Designing a nanobody against a DUF7718 protein

The starting design is a nanobody modelled across a helix and the neighbouring strands of its target, a DUF7718 domain-containing protein from Haloferacaceae.

Target: MRGEDSPRDYDREFTTPLEFRVRRRIGYSHDHGMVTRFVVQLEYRFDDGWREVVRFDHDPEGEQDHDVTVEGVHMDVYRDGEKIRSPEIFPPMPANDALTSAEEHLTQHGERYIKRFEEWHDIRRNR

Starting design: DVQLQASGGGSVQAGGSLRLSCVASQNISSFHSMGWYRQVPGSQRERVALINSDFITYAGSVEGRFTISRDNAKNSIYLQMNNLKPEDSAVYYCRAASGQEYWGQGTQVTVSS

This is the structural model for those sequences.
């Protein structure tokens, strides 16, 4: 079935509100203690739904064929609903490490990414 | 609120062993992960090991020498450190994550030549 429903089920999913209009989503699947797929992303709420701010993912058997163990750990950066760049944040590493490092990276740097996203979209922060 | 109490540090000769413990003030199954991190003065804190119900990961420099484990009944995680080296000397911290992150006080590990 092809549609606008989520195309991916993960074994574990966590959605964490971080502040007004901002959340972090973590999803991963695993097999025998090894992470097989994951997403770690920041999202921003607009009137019509949640939009990606930045995204880490690992999906070696998906359509994009992104494999952190070969290609390194890239952070997709979004503006106006489009991926505008994808810098390598970490070198190639096992998927368990990549998932963990992505979570830590967003814990440490997420506010900066949110602030830049807000500036790009002319959003005023209410603090 | 969540409190983490780390203990078990000390001084040992190279090649020796230590076992660190971290006791949480609440049921550790409510965290999506717990782990051990270490820091030497002037450097960033680095992940040593992490455990959750689905997987474990280790820093490459400690793999094969350190073992993280979890005991839900005692609300604790442990780090068994074998074949210690001088470069393992650091303050070791326990971390728990559940949407927010929580840190314990550090415990000093000193490995002499």

Numbering is sequential along each chain, with no antibody scheme. The binder's CDR2 loop spans the strands and helix, setting Asp54 against the target's Arg12, Tyr28 and His30, and Phe55 among its Tyr28, Val35, Asn96 and Leu99. The binder's Tyr37, Arg47 and Arg95 meet the helix's acidic residues, Asp97, Glu103 and Glu104.

All structures and outcomes here are computed, and none has been checked by experiment. Every substitution is in the binder, and each mutant is compared with the reference, the best design up to that point.

1. What does D54M do in CDR2? The mutant is predicted to bind far worse, and cannot be placed reliably on the target. Asp54 forms a salt bridge with the target's Arg12 and hydrogen bonds with its Tyr28 and His30. Methionine has neither the charge nor the oxygens for these, which probably explains the loss.

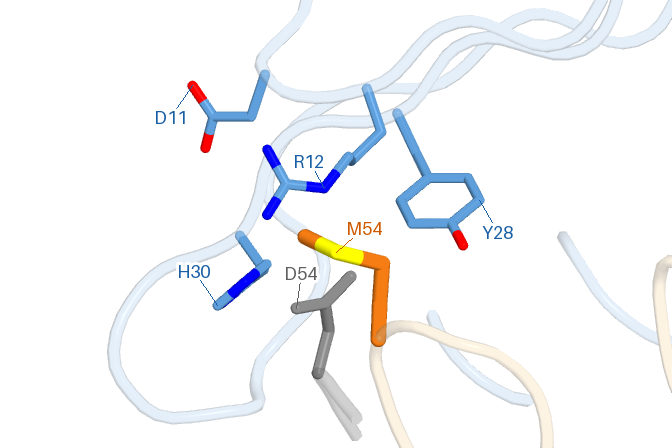
D54M beside the target's Arg12, Tyr28 and His30, with the old side chain gray, the new one orange and target residues blue. Only one of the repeated predictions is pictured each time, with dashes for its possible hydrogen bonds; only those that persist from model to model count as bonds in the text.

2. How does G99L fare in CDR3? It comes out behind in the prediction. Glycine grazes the target's Thr16 and Arg24, and leucine only brushes Thr16 and Pro17, so the added bulk buys little. Elsewhere, the binder's Arg47 loses a hydrogen bond to the target's Asp97 backbone, though the contacts do not show why.

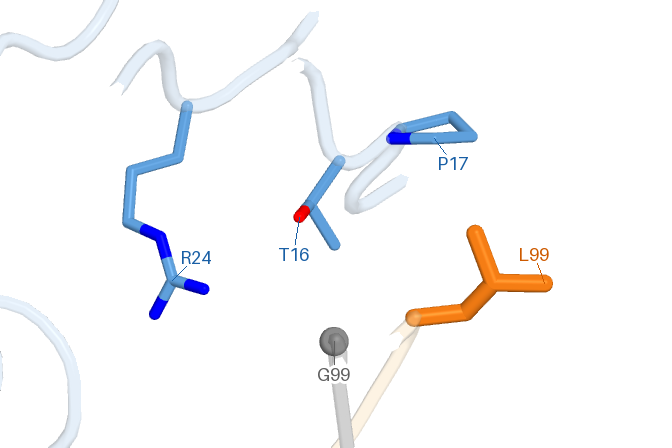
G99L near the target's Thr16, Pro17 and Arg24.

3. What happens when CDR2 takes L50F, D54L and F55V together? They are expected to hurt badly, leaving no dependable model of the complex. Leu50 only skims the target's Thr100, but the other substitutions remove the Asp54 carboxylate and shrink the ring that lies against the target's Tyr28, Val35 and Leu99. Either loss could be responsible.

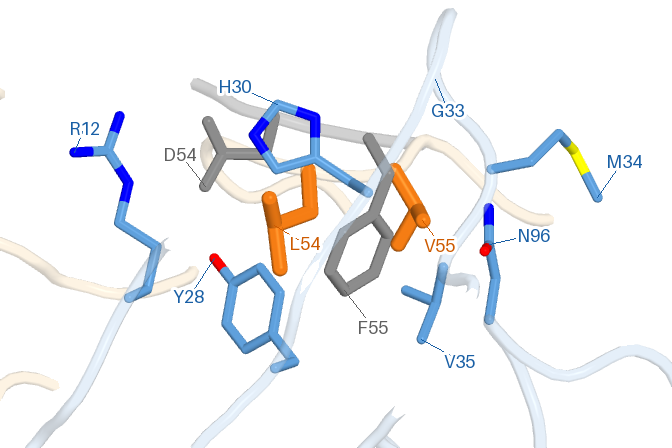
D54L and F55V, overlaid on the reference pose, with the target's Arg12, Tyr28, His30 and Val35.

4. What about S33A in CDR1 with N52L in CDR2? The pair is predicted to strengthen binding and becomes the reference. Asn52 offers a hydrogen bond to the target's Tyr28; leucine makes one through its backbone and also rests against the target's Phe14 and Leu99. Ala33 lightly meets the target's Glu103, where serine had no steady partner. Nearby contacts shift both ways, and the binder's Ser98 gains a backbone hydrogen bond to the target's Arg24. Covering hydrophobic surface plausibly helps, although neither substitution is tested alone.

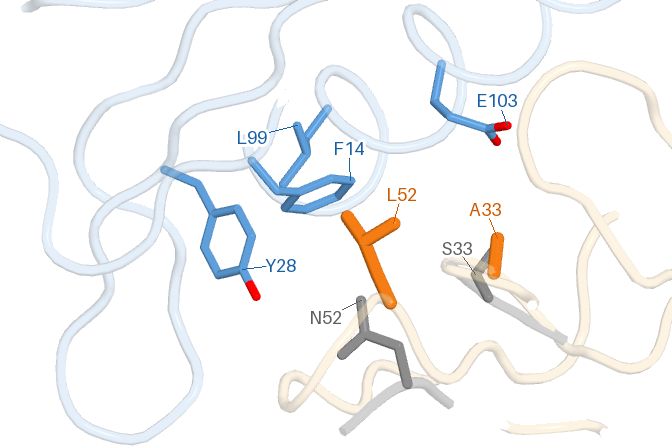
N52L and S33A, with the old binder overlaid on the new pose, near the target's Phe14, Tyr28, Leu99 and Glu103.

5. Where do F55K, T57L and G99D take the design? Far behind in the prediction, with no trustworthy placement. Lysine puts a charge where Phe55 meets the target's Tyr28 and Val35, leucine cannot repeat Thr57's hydrogen bond to the target's Asn96, and aspartate adds a charge near its Leu18. Any of these may contribute.

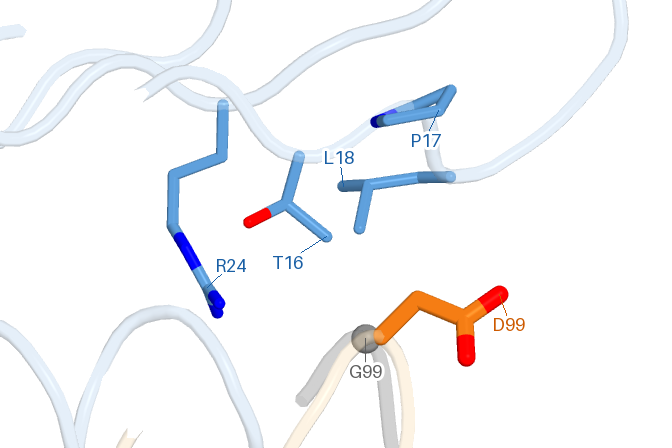
G99D, overlaid on the reference pose, near the target's Thr16, Leu18 and Arg24.

6. How do the neighbours S53L and D54M behave together? This mutant is predicted to bind much worse, and its position is uncertain. Ser53 lies against the target's Phe14, which might suit leucine, but Asp54's salt bridge to the target's Arg12 is gone again. D54M was very costly alone, so we learn little about leucine here.

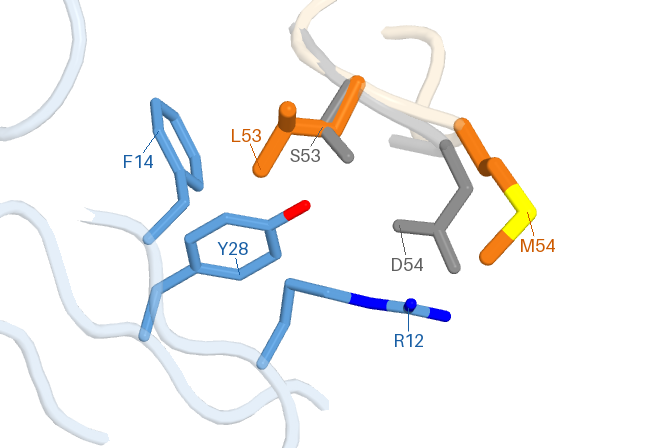
S53L and D54M, overlaid on the reference pose, with the target's Arg12, Phe14 and Tyr28.

7. What does T57N do in CDR2? It is expected to help, and is carried forward. Threonine hydrogen bonds to the target's Asn96. Asparagine nestles against Asn96 and Thr100 and hydrogen bonds to Asp97 and Thr100. Its amide reaches farther and can both donate and accept, which seems to suit this polar stretch of helix.

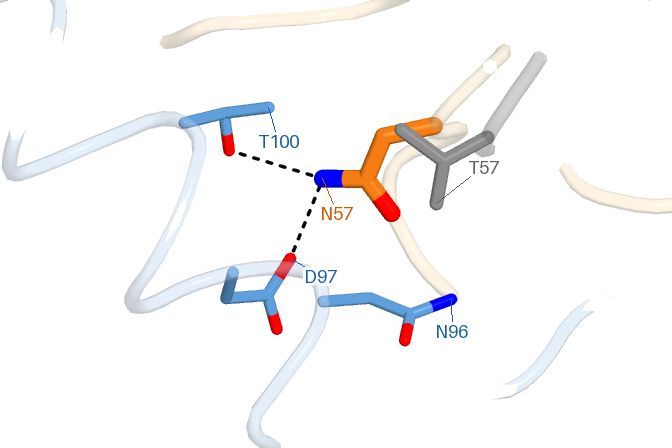
T57N with the target's Asn96, Asp97 and Thr100.

8. What follows from L52V, F55L and R95E? They are predicted to weaken binding severely, and no reliable arrangement emerges. The first two shrink side chains that cover the target's Phe14, Tyr28 and Leu99. The third, in CDR3, turns a salt bridge with the target's Glu103 into a likely repulsion. Their shares cannot be separated.

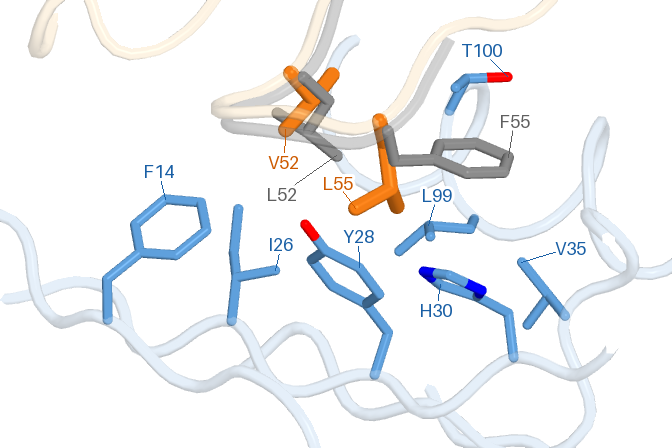
F55L and L52V, overlaid on the reference pose, among the target's Phe14, Tyr28, Val35 and Leu99.

9. And L52Y, N57V and E101D? The mutant comes out far behind in the prediction. Tyr52 gains hydrogen bonds to the target's Thr100 and Glu103 but leaves its Phe14. Val57 cannot make asparagine's hydrogen bonds. In CDR3, the shorter Asp101 loses glutamate's bond to the target's Gln108, and the binder's Arg47 also loses its salt bridge to the target's Asp97. The gains apparently fail to offset this looser hold on the helix.

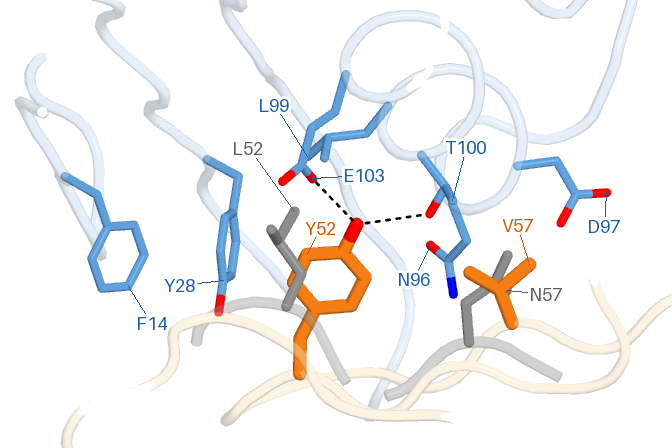
L52Y and N57V with the target's Phe14, Asp97, Thr100 and Glu103.

10. What is the effect of F55R, N57I and S98I? They are expected to hurt greatly, and the model finds no convincing fit. Arginine brings charge to the largely hydrophobic site of Phe55, while isoleucine removes the Asn57 amide that bonds to the helix. Ser98 holds the target's Arg24 through its backbone, so isoleucine's effect there is harder to judge.

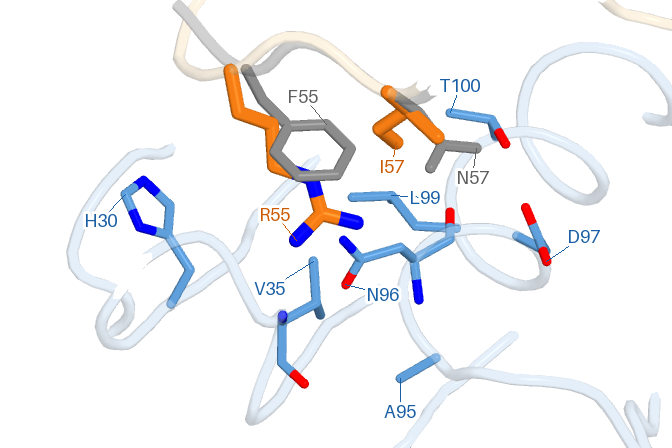
F55R and N57I, overlaid on the reference pose, near the target's Val35, Asn96, Asp97 and Leu99.

11. How does G99L do alongside E101N? Predicted binding is about the same, so the reference stays. Leucine now settles against the target's Leu18, which glycine only grazes, and asparagine keeps glutamate's contact with the target's Thr107 and hydrogen bond to its Gln108. Leucine's earlier cost may depend on its surroundings or be offset by E101N.

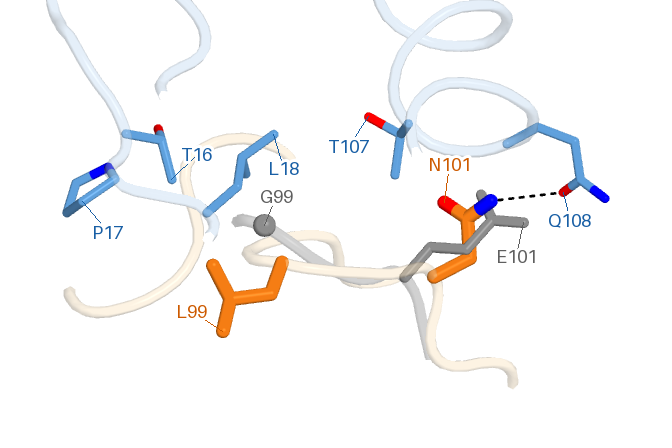
E101N and G99L with the target's Leu18, Thr107 and Gln108.

12. What does D54V do alone? It is predicted to bind far worse, with no credible docking. In this reference, Asp54 lies against the target's Arg12 and hydrogen bonds to its Tyr28. Valine, like methionine, is nonpolar, so the site probably needs aspartate's polar chemistry.

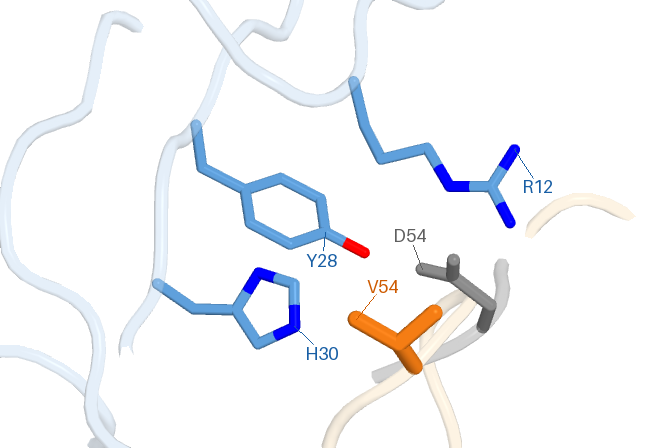
D54V beside the target's Arg12, Tyr28 and His30.

13. What about S53D, one position earlier? It is predicted to weaken binding sharply, leaving the placement unresolved. Here Ser53 hydrogen bonds to the target's Arg12 and touches its Phe14. An acid might seem a good partner for arginine, but a larger, charged group may fit poorly between that aromatic ring and the binder's own Asp54.

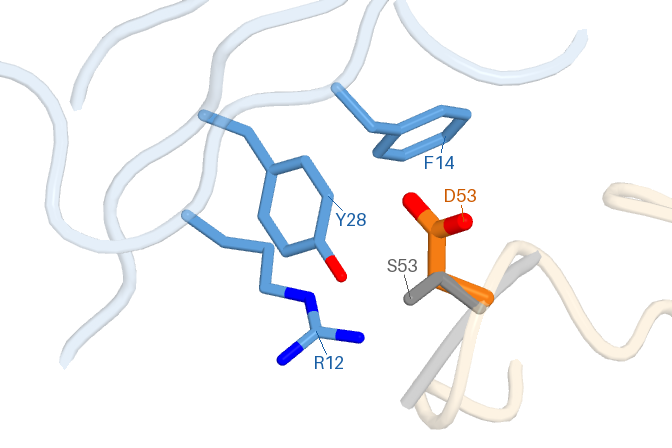
S53D, overlaid on the reference pose, with the target's Arg12, Phe14 and Tyr28.

14. How do H32V in CDR1 and L50V and S53G in CDR2 fare? Together they come out ahead in the prediction and become the reference. The valines keep their predecessors' contacts, with the target's Phe14 and Thr100 respectively. Gly53 gives up serine's bond to the target's Arg12, and the binder's Leu52 shifts from the target's Phe14 to its Tyr28. Meanwhile Asp54 gains hydrogen bonds to the target's Tyr28 and His30. Smaller side chains may let the loop seat better, but no single substitution can claim the credit.

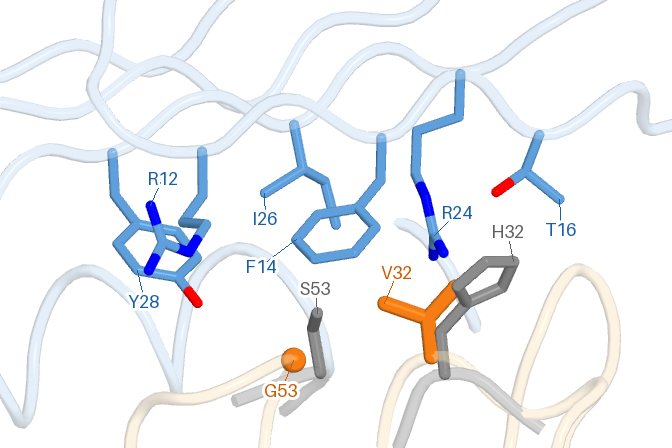
H32V and S53G near the target's Arg12, Phe14 and Tyr28.

15. What does E101Q do in CDR3? Predicted binding hardly changes, and the reference stands. Glutamine stays against the target's Thr107 but loses glutamate's hydrogen bond to its Gln108. Neither that bond nor the charge appears essential.

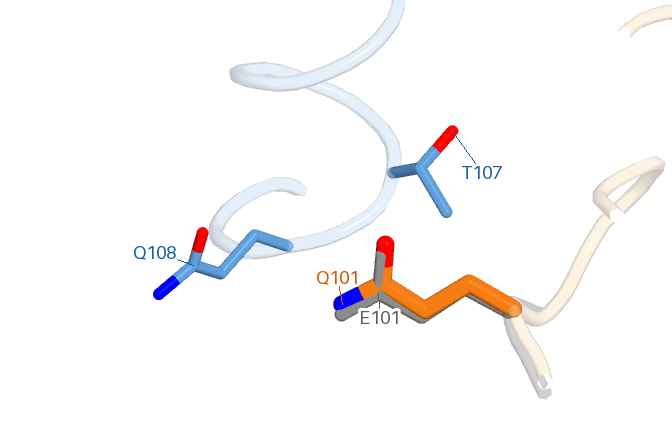
E101Q with the target's Thr107 and Gln108.

16. What happens with S98G in the same loop? It comes out level in the prediction and is not kept. The hydrogen bond to the target's Arg24 survives, presumably because it uses the backbone and needs no side chain.

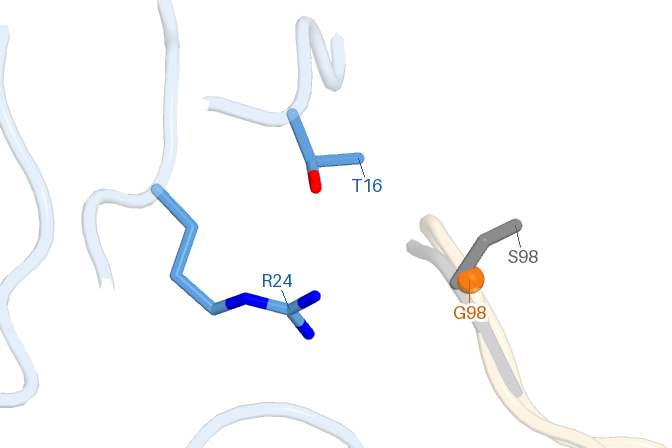
S98G near the target's Thr16 and Arg24.

The best design overall is mutant 14, which carries H32V, S33A, L50V, N52L, S53G and T57N. It is predicted to bind far better than the start, with a confidently modelled interface.

Final design: DVQLQASGGGSVQAGGSLRLSCVASQNISSFVAMGWYRQVPGSQRERVAVILGDFINYAGSVEGRFTISRDNAKNSIYLQMNNLKPEDSAVYYCRAASGQEYWGQGTQVTVSS

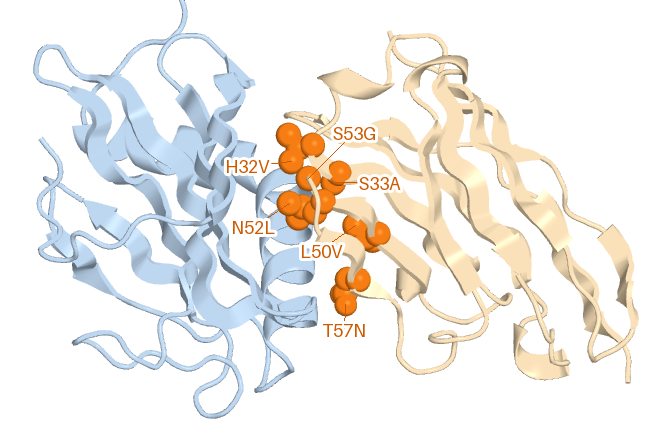
The final complex, with the target pale blue, the binder pale orange and side chains that differ from the start as orange spheres.

What does this target want from a binder? The predictions favor an interface centred on CDR2, with aspartate at 54 for the target's Arg12, Tyr28 and His30, and asparagine at 57 for its Asp97 and Thr100. They favor leucine at 52 and an aromatic Phe55 around the target's Tyr28, with compact residues at 32, 33, 50 and 53, though that evidence comes from combined substitutions. The binder's Tyr37, Arg47 and Arg95 supply hydrogen bonds and positive charge to the acidic helix throughout, while positions 98 and 101 tolerate modest changes.

The predictions argue most clearly against a hydrophobic residue at 54 or aspartate at 53. Combined mutants also caution against shrinking or charging Phe55, making position 57 nonpolar and reversing the charge of Arg95.